A surface that mixes exposed aromatic rings with charged side chains poses a double problem: a binder has to cover the nonpolar patches while offering partners to the polar groups it strips of water. The site here, on a Cyanovirin-N domain-containing protein from Colletotrichum, is of that kind, with strands bearing phenylalanine, tyrosine, tryptophan and glutamate, bordered by loops that carry more charge. The binder is an antibody Fv.

Target: MKVSAVLALFATSAIATEFGKTCRDEHIDANTDVLTAKCDTGDGKGTLLDTSLNLNDCFGFQNNQIQYANQGHFGDVCKDCFSYRLPDPIYEIFGVFRVWMNCTCNGSPTESAINLDKTPISNKFGTLSCARG

Starting design: VH: QVQLVQSGAEVKKPGASVKVSCKASGYSITHDAMNWVRQAPGQGLEWMGWIVTIINLINYAQKVQGRVTMTADTSTSTAYMDLRSLRSDDTAVYYCARTDLRDKDGAMAVWGQGTTVTVSS VL: DIVMTQTPLSLSVTPGQPASISCKSSQSLVDISGDDLLYWYLQKPGQPPQLLIYKASNRNSGVPDRFSGSGSGTDFTLKISRVEAEDVGIYYCMQTRGPYYTFGQGTKVEIK

Folding the sequences together gives this model.
Amino acid sequence: MKVSAVLALFATSAIATEFGKTCRDEHIDANTDVLTAKCDTGDGKGTLLDTSLNLNDCFGFQNNQIQYANQGHFGDVCKDCFSYRLPDPIYEIFGVFRVWMNCTCNGSPTESAINLDKTPISNKFGTLSCARG
Amino acid sequence: QVQLVQSGAEVKKPGASVKVSCKASGYSITHDAMNWVRQAPGQGLEWMGWIVTIINLINYAQKVQGRVTMTADTSTSTAYMDLRSLRSDDTAVYYCARTDLRDKDGAMAVWGQGTTVTVSS
Amino acid sequence: DIVMTQTPLSLSVTPGQPASISCKSSQSLVDISGDDLLYWYLQKPGQPPQLLIYKASNRNSGVPDRFSGSGSGTDFTLKISRVEAEDVGIYYCMQTRGPYYTFGQGTKVEIK
């Protein structure tokens, strides 16, 4: 399995906030809203680090949707969050999966969903971060 | 008990359309990627597409692109597949099949009973 | 599209004997997590398909342990250690690695 080395280099490139390309085994703890994953360090050897990110530091709930917000504390109104992967039907890049999150949020009769790979969450040399402002 | 119950058999003429319903009971479809799979008489299984019901994100198989519309109504826990411009080779049993996104296994673990659609002149 | 090729297409088995079905994909089915996105379904006569094996080797809940899945990459096998009368039907492999899901042609298993 040597495609991972190429993906690791891709994840550290100028376009990479798409952590799902270089991390695996992602899980969201519904009680804490902490995202855990194993992320490629980009060393070219396929080394993975265990990493975590408190999503309350990354998202708020505004305009009836989950949105990026530094220290947004979306967990105050959003519950039962979980992650899953879907292929990306918009891009014809074979084998590209996107990491999504669904939660049940106050004031919504249905779940709220967000494509986490289209947010500032990134893999910085094996460590998940959402810092960009 | 978790199950998917589909609408009844349909007989259609070429050029018509058909809309098959798939109603979930025992659970809410808001966590689903609902798949549609068909099987022509004596033939194998053919995947037609899926819909992620909460966001209406849809992925259609290329063979049916342009002729199919998949929808979901989460308030009634019902998914729909509408196939237009029917041809005789659309004669098949049509199944809905649930993938629970929370399970992360990607499997179609729960299947409806099937809806027979016959297209004949 | 990823092409899934099953062999044999038909199999007659004496009750109590093992059976083996091969599934080959035109491309690797391994995802970023190292999982093979390969699934096995059984369609018994007159019934919808039912899930047997997910991600190449994991038995679905309620599936007897005489069923086992193995293989990786492009080459996969479903084995039935002792075929019983209730195992009659058509077995399909299926992949979800690509954007469009595809099934193998099916393998009909009969008791002789």

Residues marked VH or VL belong to the binder and all others to the target, with numbering sequential along each chain instead of following an antibody scheme. All structures, and the effect of every mutation, are computed rather than measured.

The first variant pairs VH His31→Val with VL Ile32→Val. The histidine, in CDR-H1, lies against Phe82 and Glu111 and hydrogen-bonds to the latter, while the isoleucine, in CDR-L1, rests on Lys21. Versus the starting design, the pair is predicted to bind about equally well, and it is not kept. VH Val31 touches only Glu111, and VL Val32 meets Arg85 instead of Lys21. Contact with Leu86 passes from VH Val52 to VH Trp50, and VH Lys104 loses its hydrogen bonds to Ser83 and the Glu26 backbone. The lost bonds may be worth little, or the repacking may offset them.

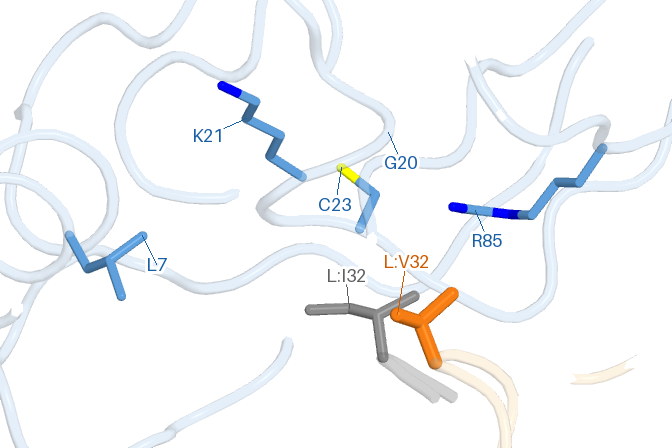
VL Ile32→Val, with the old side chain in gray, the new one in orange, and target residues including Lys21 and Arg85 in blue. Here and below, any dashes link polar atoms that lie close in one sampled model; the discussion ignores those that don't recur across predictions.

Next come VH Trp50→Phe and VL Tyr101→Leu. The tryptophan, in CDR-H2, sits against Pro87, and the tyrosine, in CDR-L3, has no lasting contact with the target. In predicted binding, this is neither a gain nor a loss, so the starting design stays. The smaller ring only grazes Pro87, but VH Ile54 reaches Ala113 and VH Arg102 forms a salt bridge with Glu111, which may compensate.

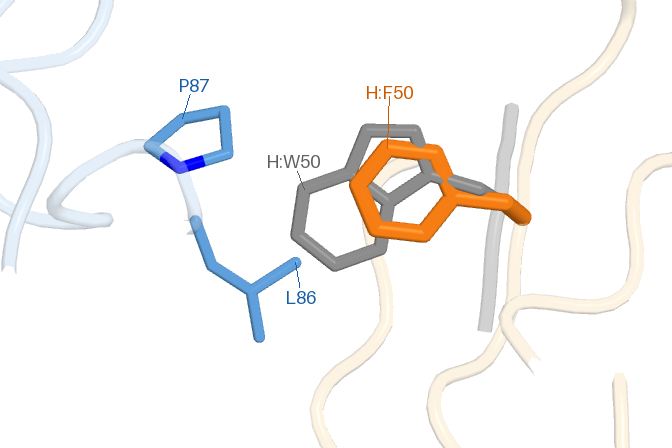
VH Trp50→Phe beside target Leu86 and Pro87.

VH Arg102→Tyr replaces a CDR-H3 arginine that lies against Phe82. For this binder, the mutation is predicted to hinder binding severely, and it is dropped. The complex cannot be modelled reliably, so there are no new contacts to read. Arginine can lay its flat, cationic end over an aromatic ring, and a stiffer, neutral tyrosine may be a poor substitute.

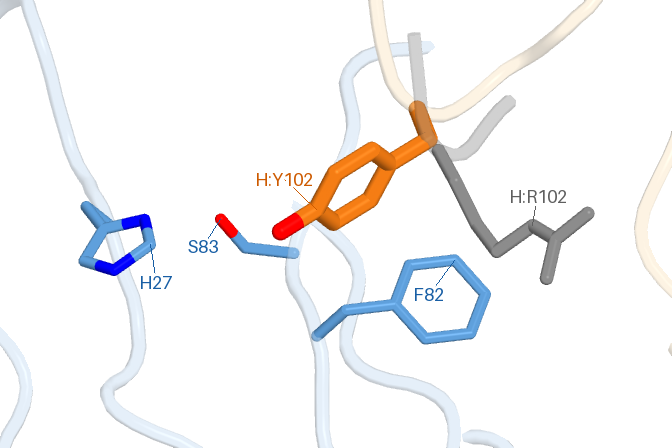
VH Arg102→Tyr with target His27, Phe82 and Ser83.

VH Leu57→Met is combined with VL Tyr100→Arg. The leucine, in CDR-H2, touches Pro89, while the CDR-L3 tyrosine has no regular partner. This variant is expected to bind the target more tightly than the starting design, and it becomes the best design so far. VH Met57 settles against Leu86 and Trp100, and VL Arg100 makes a salt bridge with Glu92, although VL Arg97 gives up its hydrogen bond to the Gly95 backbone. A flexible thioether suits a nonpolar patch and a cation suits an acidic loop, so either mutation could be responsible. Both are carried forward.

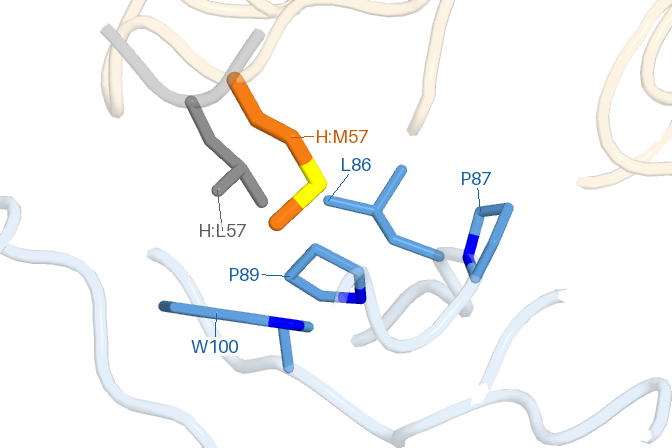
VH Leu57→Met among target Leu86, Pro87, Pro89 and Trp100.

VH Asn59→Ser shortens a CDR-H2 residue that just brushes Glu92. The modelled variant engages the target about as strongly as the best design so far, and it is set aside. The serine makes no consistent contact, which suggests that the asparagine's light touch contributes little.

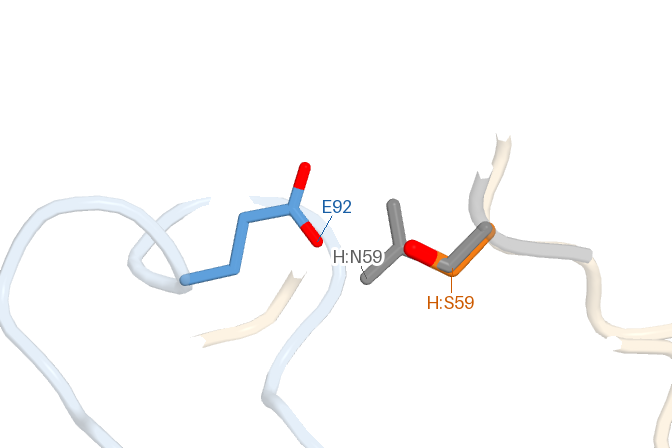
VH Asn59→Ser near target Glu92.

VH His31→Ile and VH Met57→Val place β-branched side chains where the histidine meets Phe82 and Glu111 and where the methionine meets Leu86 and Trp100. The computed outcome is a strongly destabilized complex, and neither mutation is kept. No dependable binding geometry emerges. Valine may be too short for the methionine's patch, and isoleucine cannot hydrogen-bond to Glu111. However, the first variant lacks that bond too at no net cost, and the two effects here cannot be separated.

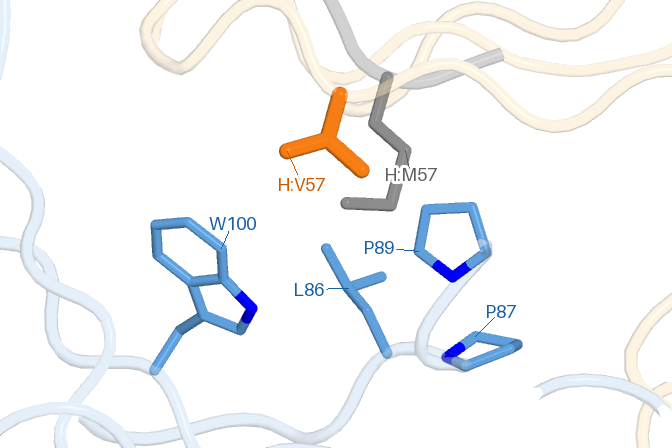
VH Met57→Val with target Leu86, Pro87, Pro89 and Trp100.

VH Ile54→Phe enlarges a CDR-H2 side chain that leans on Glu111. Versus the best design so far, it is predicted to bind worse, so isoleucine stays. The ring contacts Tyr84 and Asn102 instead of Glu111, and VL Arg97 regains its bond to the Gly95 backbone. New contacts need not be better ones: a broad, rigid ring probably fits this spot less comfortably than an aliphatic chain.

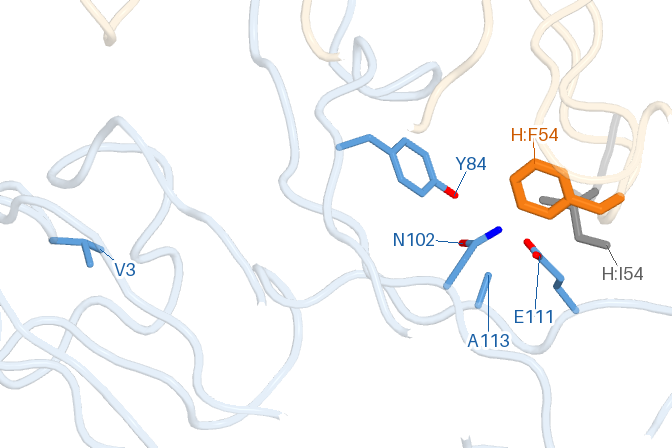
VH Ile54→Phe amid target residues including Tyr84, Asn102, Glu111 and Ala113.

VH His31→Met comes with VH Ile55→Tyr. The first removes the imidazole beside Phe82 and Glu111, and the second replaces a CDR-H2 isoleucine resting on Trp100. In terms of predicted binding, this is a large step backward from the best design so far, and both are discarded. The binder's placement is too uncertain to assign contacts. A bulky phenol might crowd Trp100, but the loss of the histidine could also contribute.

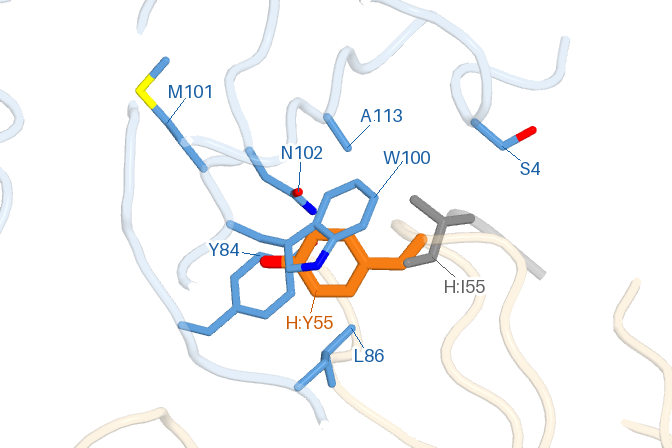
VH Ile55→Tyr, laid onto the earlier design's pose, with target residues including Tyr84, Leu86, Trp100 and Asn102.

VH Ile54→Met is paired with VL Asn60→Asp. The isoleucine touches Glu111, and the asparagine, in CDR-L2, has no persistent contact. For this binder, the pair is computed to be roughly neutral, and it is not adopted. VH Met54 lies against Asn102 and Ala113, VL Asp60 finds no partner on the target, and VH His31 loses its hydrogen bond to Glu111. Methionine may adapt where phenylalanine cannot, though the second mutation blurs that comparison.

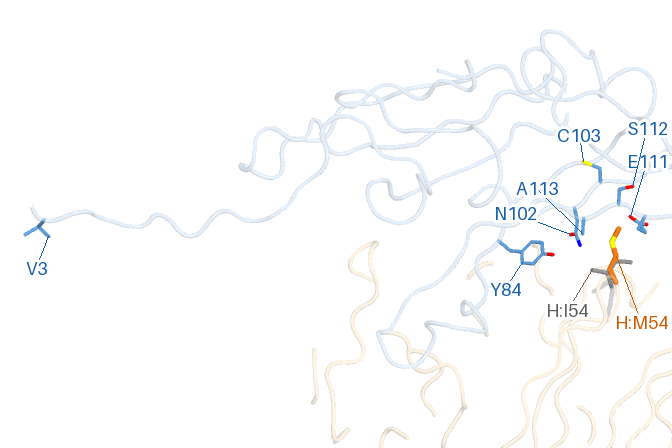
VH Ile54→Met with target residues including Asn102, Glu111, Ser112 and Ala113.

VH Asn56→Tyr changes a CDR-H2 residue that does not steadily touch the target. This variant is expected to bind about as well as the best design so far, which stays unchanged. The tyrosine finds no stable contact either. Although both neighbors in the chain reach Trp100, this position seems to add little to the interface.

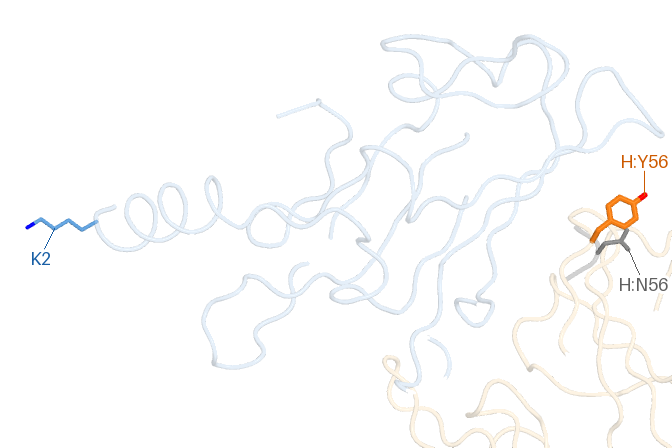
VH Asn56→Tyr with target Lys2.

VL Ser33→Asn alters a CDR-L1 serine that hydrogen-bonds to Asp25 and, through its own backbone, to Arg24. In the prediction, this variant engages the target more strongly than the best design so far, and the mutation is carried forward. VL Asn33 keeps the bond to Arg24 and now bonds to the backbone of Asp25. The longer amide plausibly reaches the main chain of this loop, which is usually a less mobile partner than a side chain.

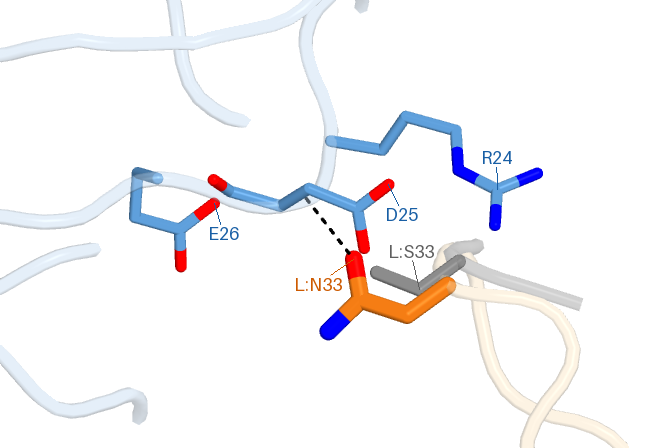
VL Ser33→Asn beside target Arg24, Asp25 and Glu26.

VH Arg102→Tyr is now made in the updated design, where the arginine still lies against Phe82. The predicted outcome is a greatly destabilized complex, and arginine is retained. This time the contacts can be read: the tyrosine also touches Phe82, but nearby VH Lys104 loses its bonds to Ser83 and the Glu26 backbone. The first variant loses those bonds without penalty, so they do not fully explain the drop. The arginine's charge or flexibility probably matters beyond simple contact with the ring.

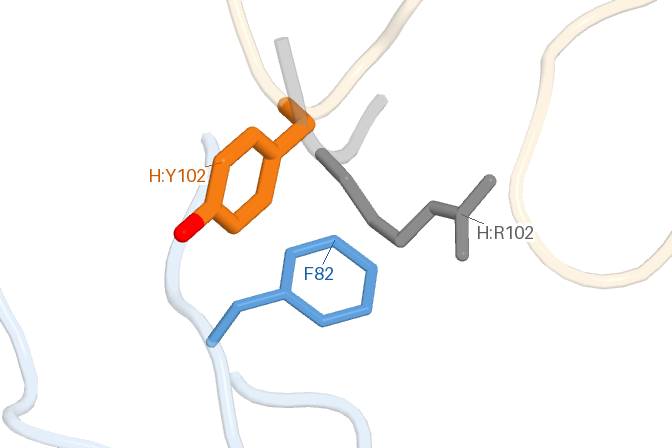
VH Arg102→Tyr against target Phe82.

VH Thr30→Val swaps a hydroxyl for a methyl in a CDR-H1 residue that touches Glu111. Versus the best design so far, it is predicted to bind better, and it is kept. The valine still rests on Glu111, while its neighbor VH His31 now lies against Asn102 and hydrogen-bonds to it. The benefit may therefore be indirect, with a side chain of nearly the same shape nudging the histidine into a better position.

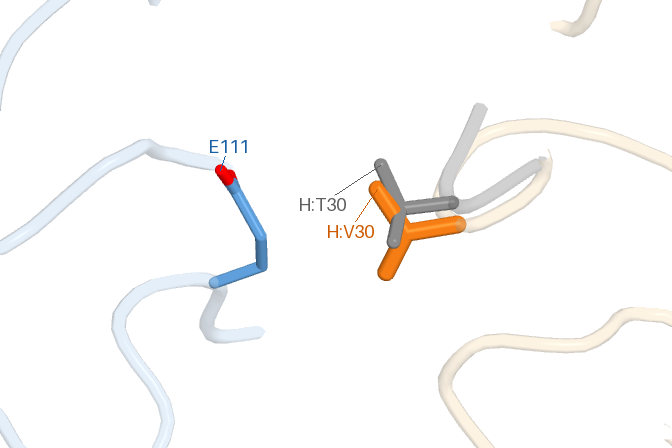
VH Thr30→Val next to target Glu111.

VH His31→Lys replaces a ring that now touches Phe82, Asn102 and Glu111 and hydrogen-bonds to both the asparagine and the glutamate. In predicted binding, this is a step backward from the best design so far, and histidine stays. The lysine forms a salt bridge with Glu111 but leaves Phe82 and Asn102. VH Lys104 again loses its hydrogen bonds, while VH Trp50 picks up Leu86 and VL Ile32 picks up Arg85. A charge pair apparently does not repay the loss of the ring's combined packing and bonding.

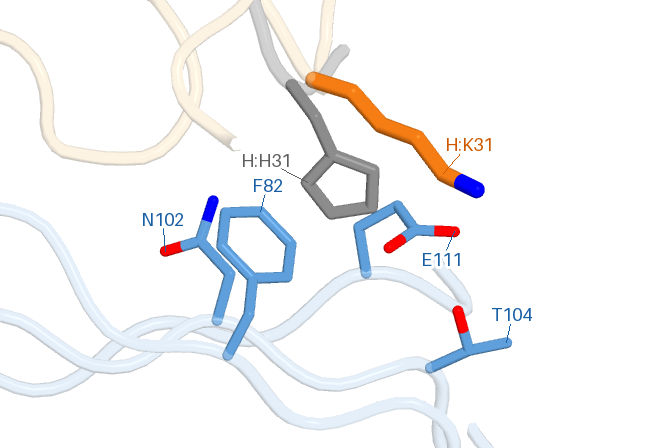
VH His31→Lys with target Phe82, Asn102, Thr104 and Glu111.

The best design overall carries VH Thr30→Val, VH Leu57→Met, VL Ser33→Asn and VL Tyr100→Arg. It is predicted to bind far better than the starting design, and its interface is modelled with confidence.

Final design: VH: QVQLVQSGAEVKKPGASVKVSCKASGYSIVHDAMNWVRQAPGQGLEWMGWIVTIINMINYAQKVQGRVTMTADTSTSTAYMDLRSLRSDDTAVYYCARTDLRDKDGAMAVWGQGTTVTVSS VL: DIVMTQTPLSLSVTPGQPASISCKSSQSLVDINGDDLLYWYLQKPGQPPQLLIYKASNRNSGVPDRFSGSGSGTDFTLKISRVEAEDVGIYYCMQTRGPRYTFGQGTKVEIK

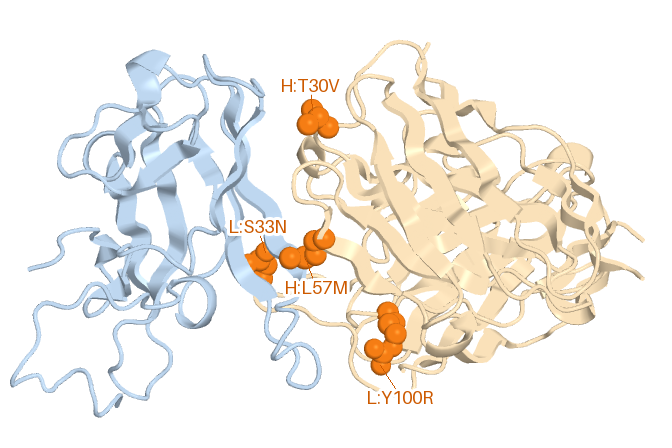
The whole final complex, with the target in pale blue, the binder in pale orange, and the side chains that differ from the start as orange spheres.

Against this target, the predictions favor a nonpolar CDR-H2 spread over the strands: VH Trp50 on Pro87, VH Val52 on Leu86, VH Ile54 by Asn102 and Glu111 through Ala113, VH Ile55 on Trp100, and VH Met57 across Leu86 and Trp100. In CDR-H1 they favor a small nonpolar VH Val30 beside VH His31, whose ring both packs and hydrogen-bonds. CDR-H3 supplies VH Leu101 on Tyr84, VH Arg102 on Phe82, and VH Lys104 as a donor to Ser83 and the Glu26 backbone.

From the light chain, they favor an amide at VL position 33 for the Asp25 backbone. The case for VL Arg100 is weaker, since it is never tested alone and its salt bridge is not among the final contacts, where VL Pro99 meets Glu92.

The predictions argue most clearly against tyrosine at VH position 102, and also against phenylalanine at VH 54 and lysine at VH 31. Tyrosine at VH 55 and valine at VH 57 are suspect, but each is seen only alongside a replacement of VH His31.